# Shaping a minibinder against a SnoaL-like protein

The binder covers a patch of a SnoaL-like domain-containing protein where a helix runs into a loop, beside several strands and neighboring loops. The patch offers aromatic and aliphatic side chains, exposed backbone and acidic groups.

Target sequence: MEDREVRALLERHWSDVMDQDVVHEIYRQDAVLEFPQSGERFVGVANIRGFRDAYPATVTFAIRRMRGGGEFWVTEGEIAYDGGSPLRTVTIMEFRDGAVARETIYVAEPWEPPAWRARWTEAGGDGGGREPGHDAGA

Starting binder, a helical miniprotein of 71 residues: SRAERRVERLLRRVERLARQYERARGNGARQARILRRLRRAAAAFRRYNAKNFKGEAAREYLRRLYRIIGP

Predicted structure:
Amino acid sequence: MEDREVRALLERHWSDVMDQDVVHEIYRQDAVLEFPQSGERFVGVANIRGFRDAYPATVTFAIRRMRGGGEFWVTEGEIAYDGGSPLRTVTIMEFRDGAVARETIYVAEPWEPPAWRARWTEAGGDGGGREPGHDAGA
Amino acid sequence: SRAERRVERLLRRVERLARQYERARGNGARQARILRRLRRAAAAFRRYNAKNFKGEAAREYLRRLYRIIGP
């Protein structure tokens, strides 16, 4: 699968995160989804779909940046629940035969920039405004 | 404070419903009813937290929610 086709597939995956059929099209039947922060592993698409179907909130997801090539892709994103404050995500996806075989998810809360190091910083860029699906640089 | 007592009550309700959901495993109809209540309780907690707390305090309450239901 060409890189542009993978980008389109991932854009579709994230575009309808509350549509269980759309979200789960991407996975191999034997896919594994893992949260290293908790040590949880969801083995097989039935278990992946099951936990998402039971998650007790309406989820929205916004892509900040998507990078990768071939069978290895990384999406930086923001996830929000019931319109609440977003968390930052890093989603690593490994493909096999045109479908996701492994997905690794890190979820992090944002923090306020501490004042002691402000003199070395600039305001964070708006990574969320970058269109996925084309090589925008790197 | 009164806001702190109320947000604590809302969080305890989420926790109780999450436990009830787990205990109802094997009873799909019961789990579905509990899940609807859990969704409402989590949403009520989030709304109250956002309205009444800011900064680190608000983030700390959300961390406690995530310990119950996960991100």

Every structure and every verdict on binding here comes from computation, not measurement. Each variant is built on the best design so far, initially the starting binder. Target residues are identified as such, and all others belong to the binder.

## Helix 2 beside target Y81 and D82

Problem: R46 rests on target Y81 and forms a salt bridge with target D82, while R25 and R47 make no lasting contact. Do R25A, R46F and R47Q together weaken the predicted interaction?

Solution: Yes, it is predicted to weaken greatly, and the mutations are dropped. The binder cannot be placed reliably on the target, so contacts cannot show which mutation is responsible.

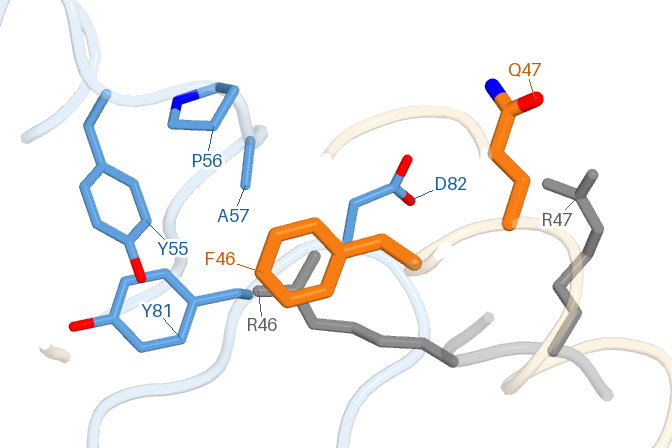
R46F and R47Q near target Y81 and D82, with old side chains gray, new ones orange and target residues blue. These views use one predicted model apiece and draw its polar contacts as dashes; only those that persist from model to model count as bonds in the text.

Problem: What would you expect R46F alone, replacing the arginine that meets target Y81 and D82, to do to binding?

Solution: Probably weaken it greatly. Again no dependable bound arrangement emerges, and the starting design stays. Phenylalanine cannot form a salt bridge, and this variant plausibly has nothing to make up for that loss.

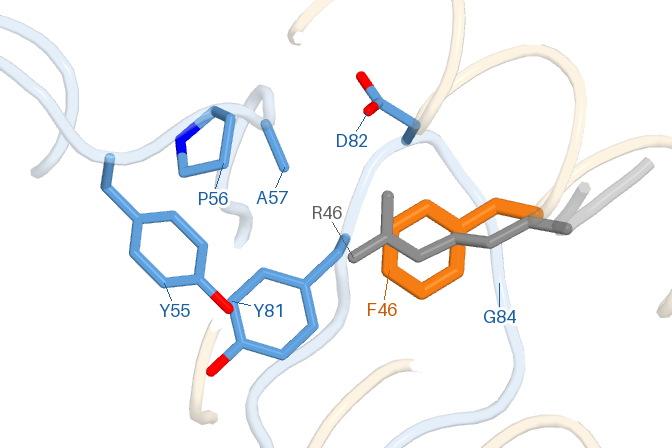
R46F beside target P56, A57, Y81 and D82.

Problem: L62, on helix 3, has no consistent target partner. How does predicted binding shift, if at all, when L62R accompanies R46F?

Solution: It shifts far downward in the prediction, and neither mutation is kept. The binder's placement remains uncertain, and an arginine at 62 evidently does not compensate for the one removed at 46.

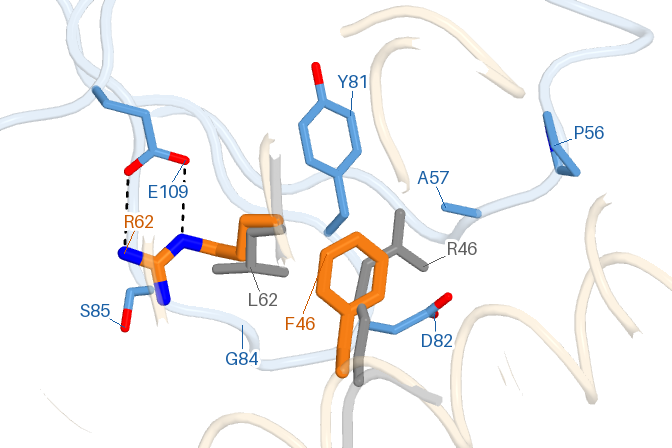
R46F and L62R with target Y81, D82, S85 and E109.

Problem: A43, a helical turn from R46, only grazes target D82. Does A43K combined with R46F weaken the modelled interaction?

Solution: No, the modelled interaction tightens, and both mutations carry forward. K43 forms a salt bridge with target D82, hydrogen-bonds to target T58 and touches target A57. F46 lies against target Y55, P56, A57, Y81 and D82, while L35 and L38 lose their contacts. Since R46F alone fares badly, A43K makes the difference, probably by taking over the charge pairing while the ring adds nonpolar contact.

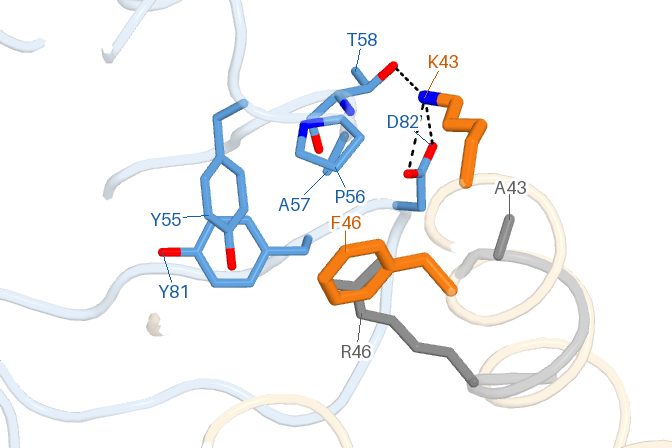
A43K and R46F among target A57, T58, Y81 and D82.

## Around target P56 and the neighboring strands

Problem: L38 now has no regular contact, L62 touches target S85, and Y66 leans on target Y81 and L87. What do you expect L38W, L62R and Y66L to do to binding strength?

Solution: Probably strengthen it, and this becomes the best design so far. The binder repositions, bringing Y21 and L35 against target A54, and K43 loses its hydrogen bond to target T58. W38 covers target P56, and L66 retains target Y81. R62 hydrogen-bonds to target S85, touches target L87 and forms a salt bridge with target E109. An aromatic ring suits proline and arginine suits glutamate, but no single mutation can be credited.

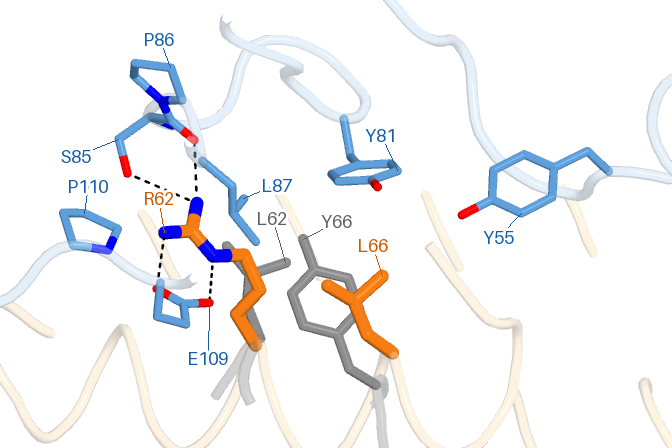
L62R and Y66L near target Y81, S85, L87 and E109.

Problem: W38 sits against target P56. Which way, if any, does computed binding move with W38F?

Solution: Computed binding moves downward, so tryptophan stays. F38 only brushes the proline, Y21 and L35 leave target A54, and R39 loses its hydrogen bond to the backbone of target Y55. A looser fit along this stretch is the likely cause.

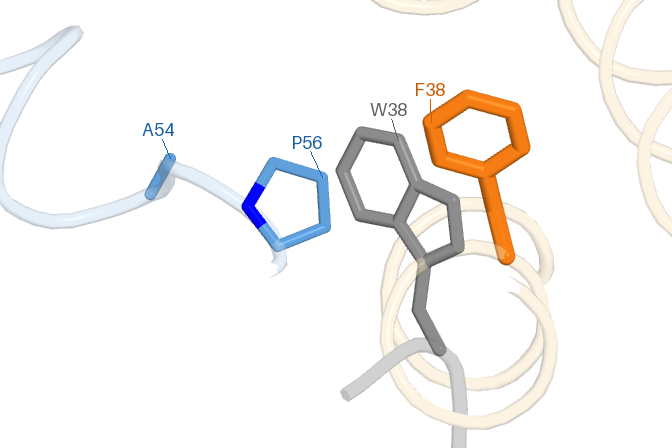
W38F beside target A54 and P56.

Problem: The terminal P71 nestles against target F35 and V107. Does P71Y weaken the predicted interaction?

Solution: Yes, the prediction is much weaker, and proline is retained. Y71 touches target L87 and V107 but loses target F35, and Y21 parts from target A54. The compact proline ring probably fits these strands better than a long side chain with a polar tip.

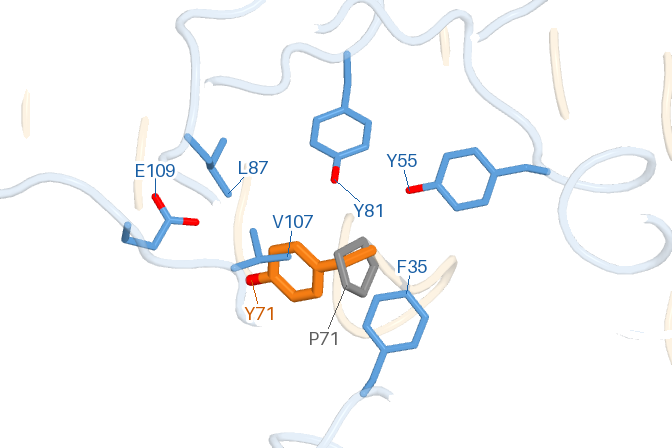
P71Y with target F35, L87 and V107.

Problem: A42 scarcely reaches target P56 and D82. What effect, if any, would you expect A42T to have on binding?

Solution: It probably strengthens it, and T42 joins the best design so far. Threonine settles against target P56 and A57, with contacts elsewhere unchanged. Its modest extra bulk appears to fill space that alanine leaves empty.

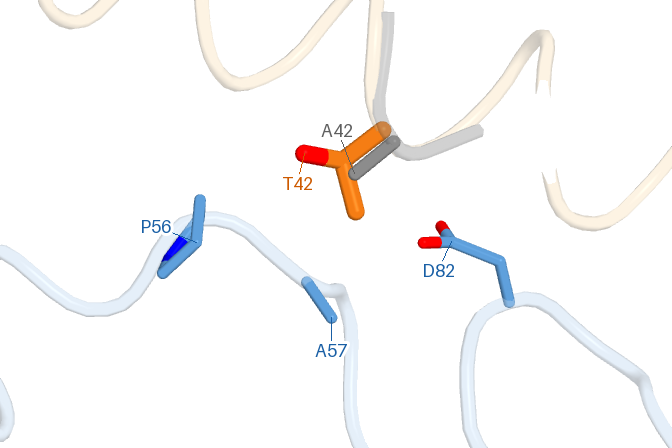
A42T near target P56, A57 and D82.

## The acidic groups and the nonpolar surface between them

Problem: Y21 touches target A54, and K43 touches target D82. R39 lies on target P56 and hydrogen-bonds to the backbone of target D53 and Y55. How does predicted binding shift with Y21F, R39E and K43E?

Solution: It is predicted to shift downward, and the variant is set aside. F21 and E43 keep the same neighbors, while E39 holds the proline but loses the backbone bonds. Glutamate cannot donate those bonds, and at 43 it probably repels target D82, though these effects are not separated.

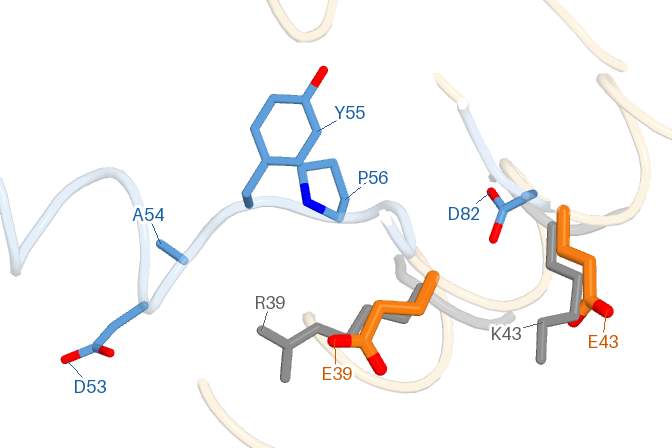
R39E and K43E facing target D53, Y55, P56 and D82.

Problem: L66 contacts target Y81, I69 meets target Y55 and P56, and P71 meets target F35 and V107. Do L66W, I69V and P71W weaken the computed interaction?

Solution: Yes, the computed interaction weakens sharply, and none is kept. The binder shifts, placing W66 at target E109 and V69 at target Y81. W71 reaches target W14, V17, V23, R52, Y55, V59 and I79, but Y21 and L35 lose target A54, and T42 loses target A57. The broad new contact seemingly cannot repay the disruption of the existing fit.

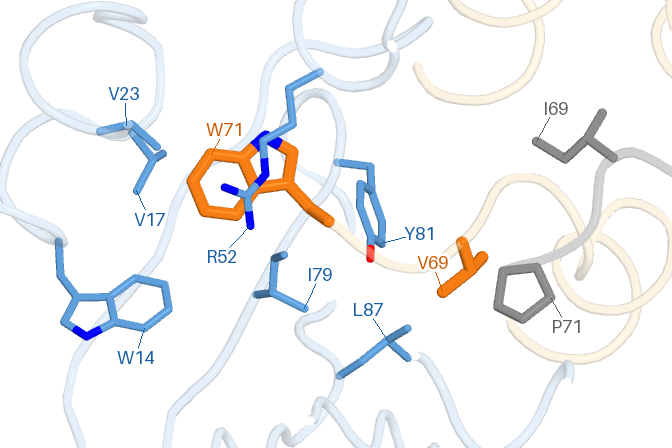
P71W and I69V near target W14, R52, I79 and Y81, with the old binder overlaid on the new placement.

Problem: L35 rests against target A54, and L66 against target Y81. What would you expect L35E with L66Y to do to binding?

Solution: Probably weaken it a great deal, so both leucines stay. E35 merely skims target D53 and A54. Y66 adds contact with target L87, but R62 loses its hydrogen bonds to target S85, and T42 leaves target A57. An acid near target D53 may be repelled, and tyrosine may displace R62. Either could contribute.

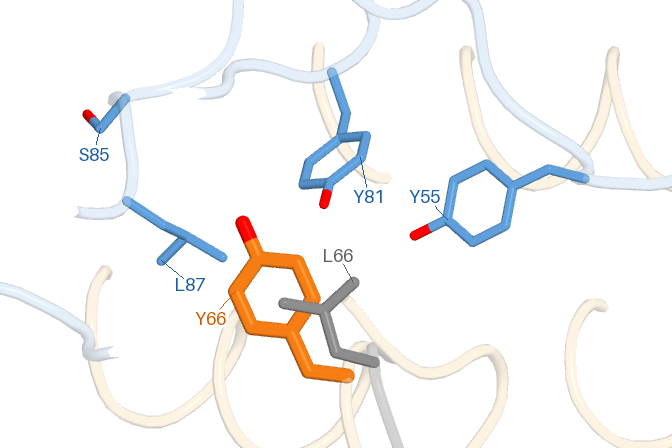
L66Y among target Y55, Y81, S85 and L87.

## Helices 2 and 3 along the target loops

Problem: W38 covers target P56, while R62 engages target S85, L87 and E109. How, if at all, does modelled binding shift with W38L and R62Q?

Solution: Modelled binding stays about the same, and the best design so far is unchanged. L38 still contacts the proline, and Q62 keeps a hydrogen bond to the backbone of target S85. New salt bridges, from R63 to target E109 and from K43 to target D82, may offset what R62 provided.

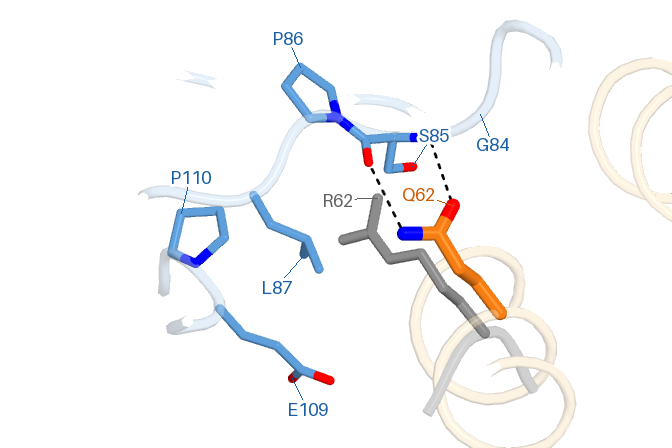
R62Q beside target S85, L87 and E109.

Problem: R39 bonds to the backbone of target D53 and Y55, and I69 lies against target Y55 and P56. Do R39I and I69L weaken the predicted interaction?

Solution: Yes, the predicted loss is large, and both are discarded. I39 touches target P56 but cannot supply the hydrogen bonds, while L69 keeps the same partners. The missing bonds are the most visible explanation, as with E39, although leucine's different branching could also matter.

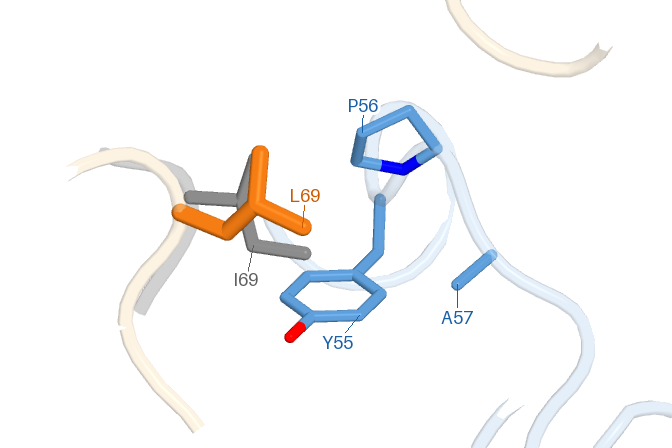
I69L next to target Y55, P56 and A57.

Problem: F46 contacts target Y81 and D82, R63 hardly meets target E109, and L66 contacts target Y81. What change in binding do you expect from F46I, R63M and L66N?

Solution: Probably a severe weakening, and the variant is not adopted. I46 retains only target Y81, M63 remains marginal, and N66 leaves that tyrosine to graze target L87 and E109. R62 also loses target L87. Reduced nonpolar cover around target Y81 is a plausible cause.

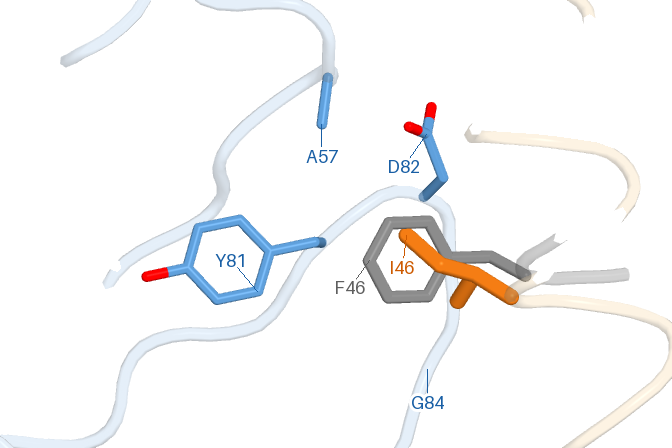
F46I with target A57, Y81, D82 and G84.

Problem: T42 fits against target P56 and A57, R63 brushes target E109, and I69 meets target Y55 and P56. Where does computed binding go with T42W, R63N and I69L?

Solution: Computed binding falls steeply, and nothing carries forward. W42 exchanges target P56 for target Y81, and L69 keeps its neighbors. N63 hydrogen-bonds to target E109, while R62 loses its salt bridge there. Tryptophan may be too large for position 42, but I69L also appears in an earlier poor variant and may share the blame.

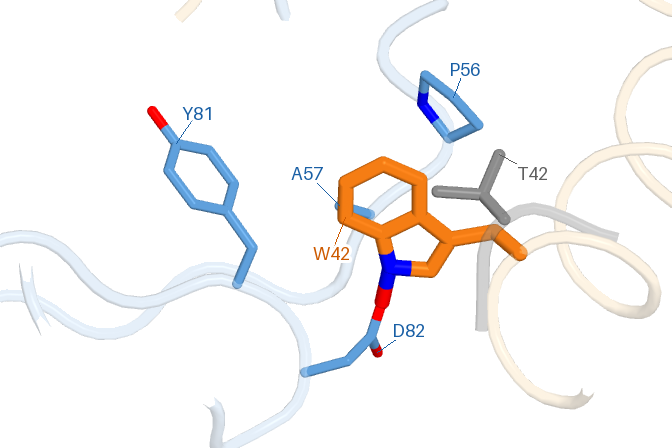
T42W among target P56, A57, Y81 and D82.

Problem: E60 has no persistent contact, R62 engages target S85, L87 and E109, and L66 touches target Y81. Do E60P, R62L and L66H weaken the modelled interaction?

Solution: Yes, it is modelled as far weaker, and the mutations are dropped. P60 stays out of contact, H66 meets target Y81 and L87, and L62 only skims target S85, without the hydrogen bonds or salt bridge. That polar loss probably matters, and proline may also distort helix 3.

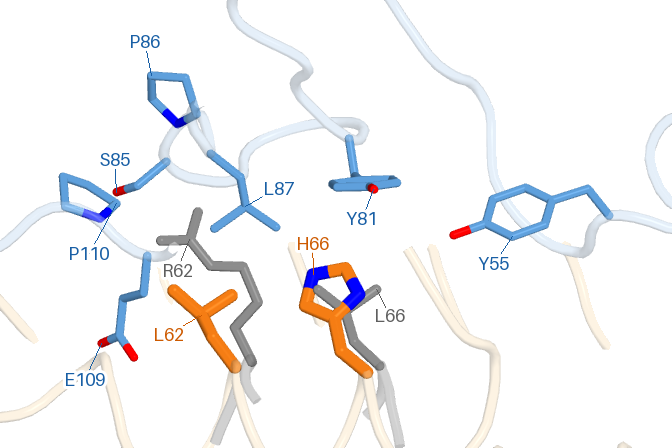
R62L and L66H near target Y81, S85, L87 and E109.

## The whole interface

The best design overall carries L38W, A42T, A43K, R46F, L62R and Y66L. It is predicted to bind far better than the starting design, with a confidently modelled interface.

Final sequence: SRAERRVERLLRRVERLARQYERARGNGARQARILRRWRRATKAFFRYNAKNFKGEAAREYRRRLLRIIGP

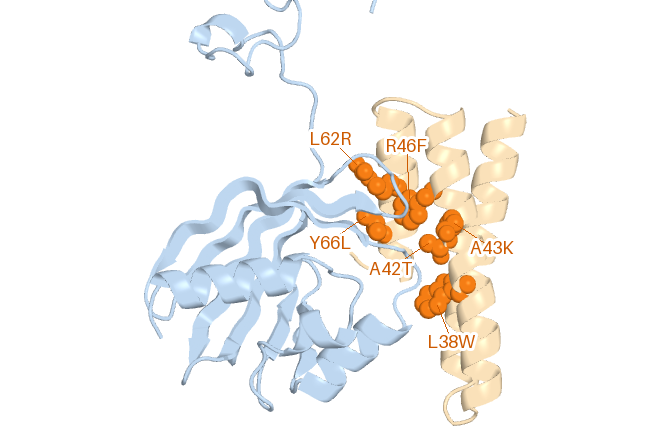
The final complex, with the target pale blue, the binder pale orange and side chains that differ from the start as orange spheres.

Along target A54 to A57, the predictions favor close packing from Y21, L35, W38, T42 and I69, with backbone hydrogen bonds to the target from R39 and a further bond from the G70 backbone to target Y55. Position 38 appears to need a side chain that reaches target P56, and position 42 one modestly larger than alanine.

Around target Y81 and D82, they favor nonpolar F46 and L66, with F46 succeeding only alongside K43. Position 62 suits a long polar side chain that bonds to target S85: arginine, or glutamine when tried with L38. Compact P71 suits target F35 and V107.

The predictions disfavor phenylalanine at 38 and large aromatics at 71. On the less certain evidence of combined mutations, they also argue against acids at 35, 39 and 43, losing the hydrogen bonds at 39 or 62, great bulk at 42, polar or bulky replacements for L66, and proline within helix 3.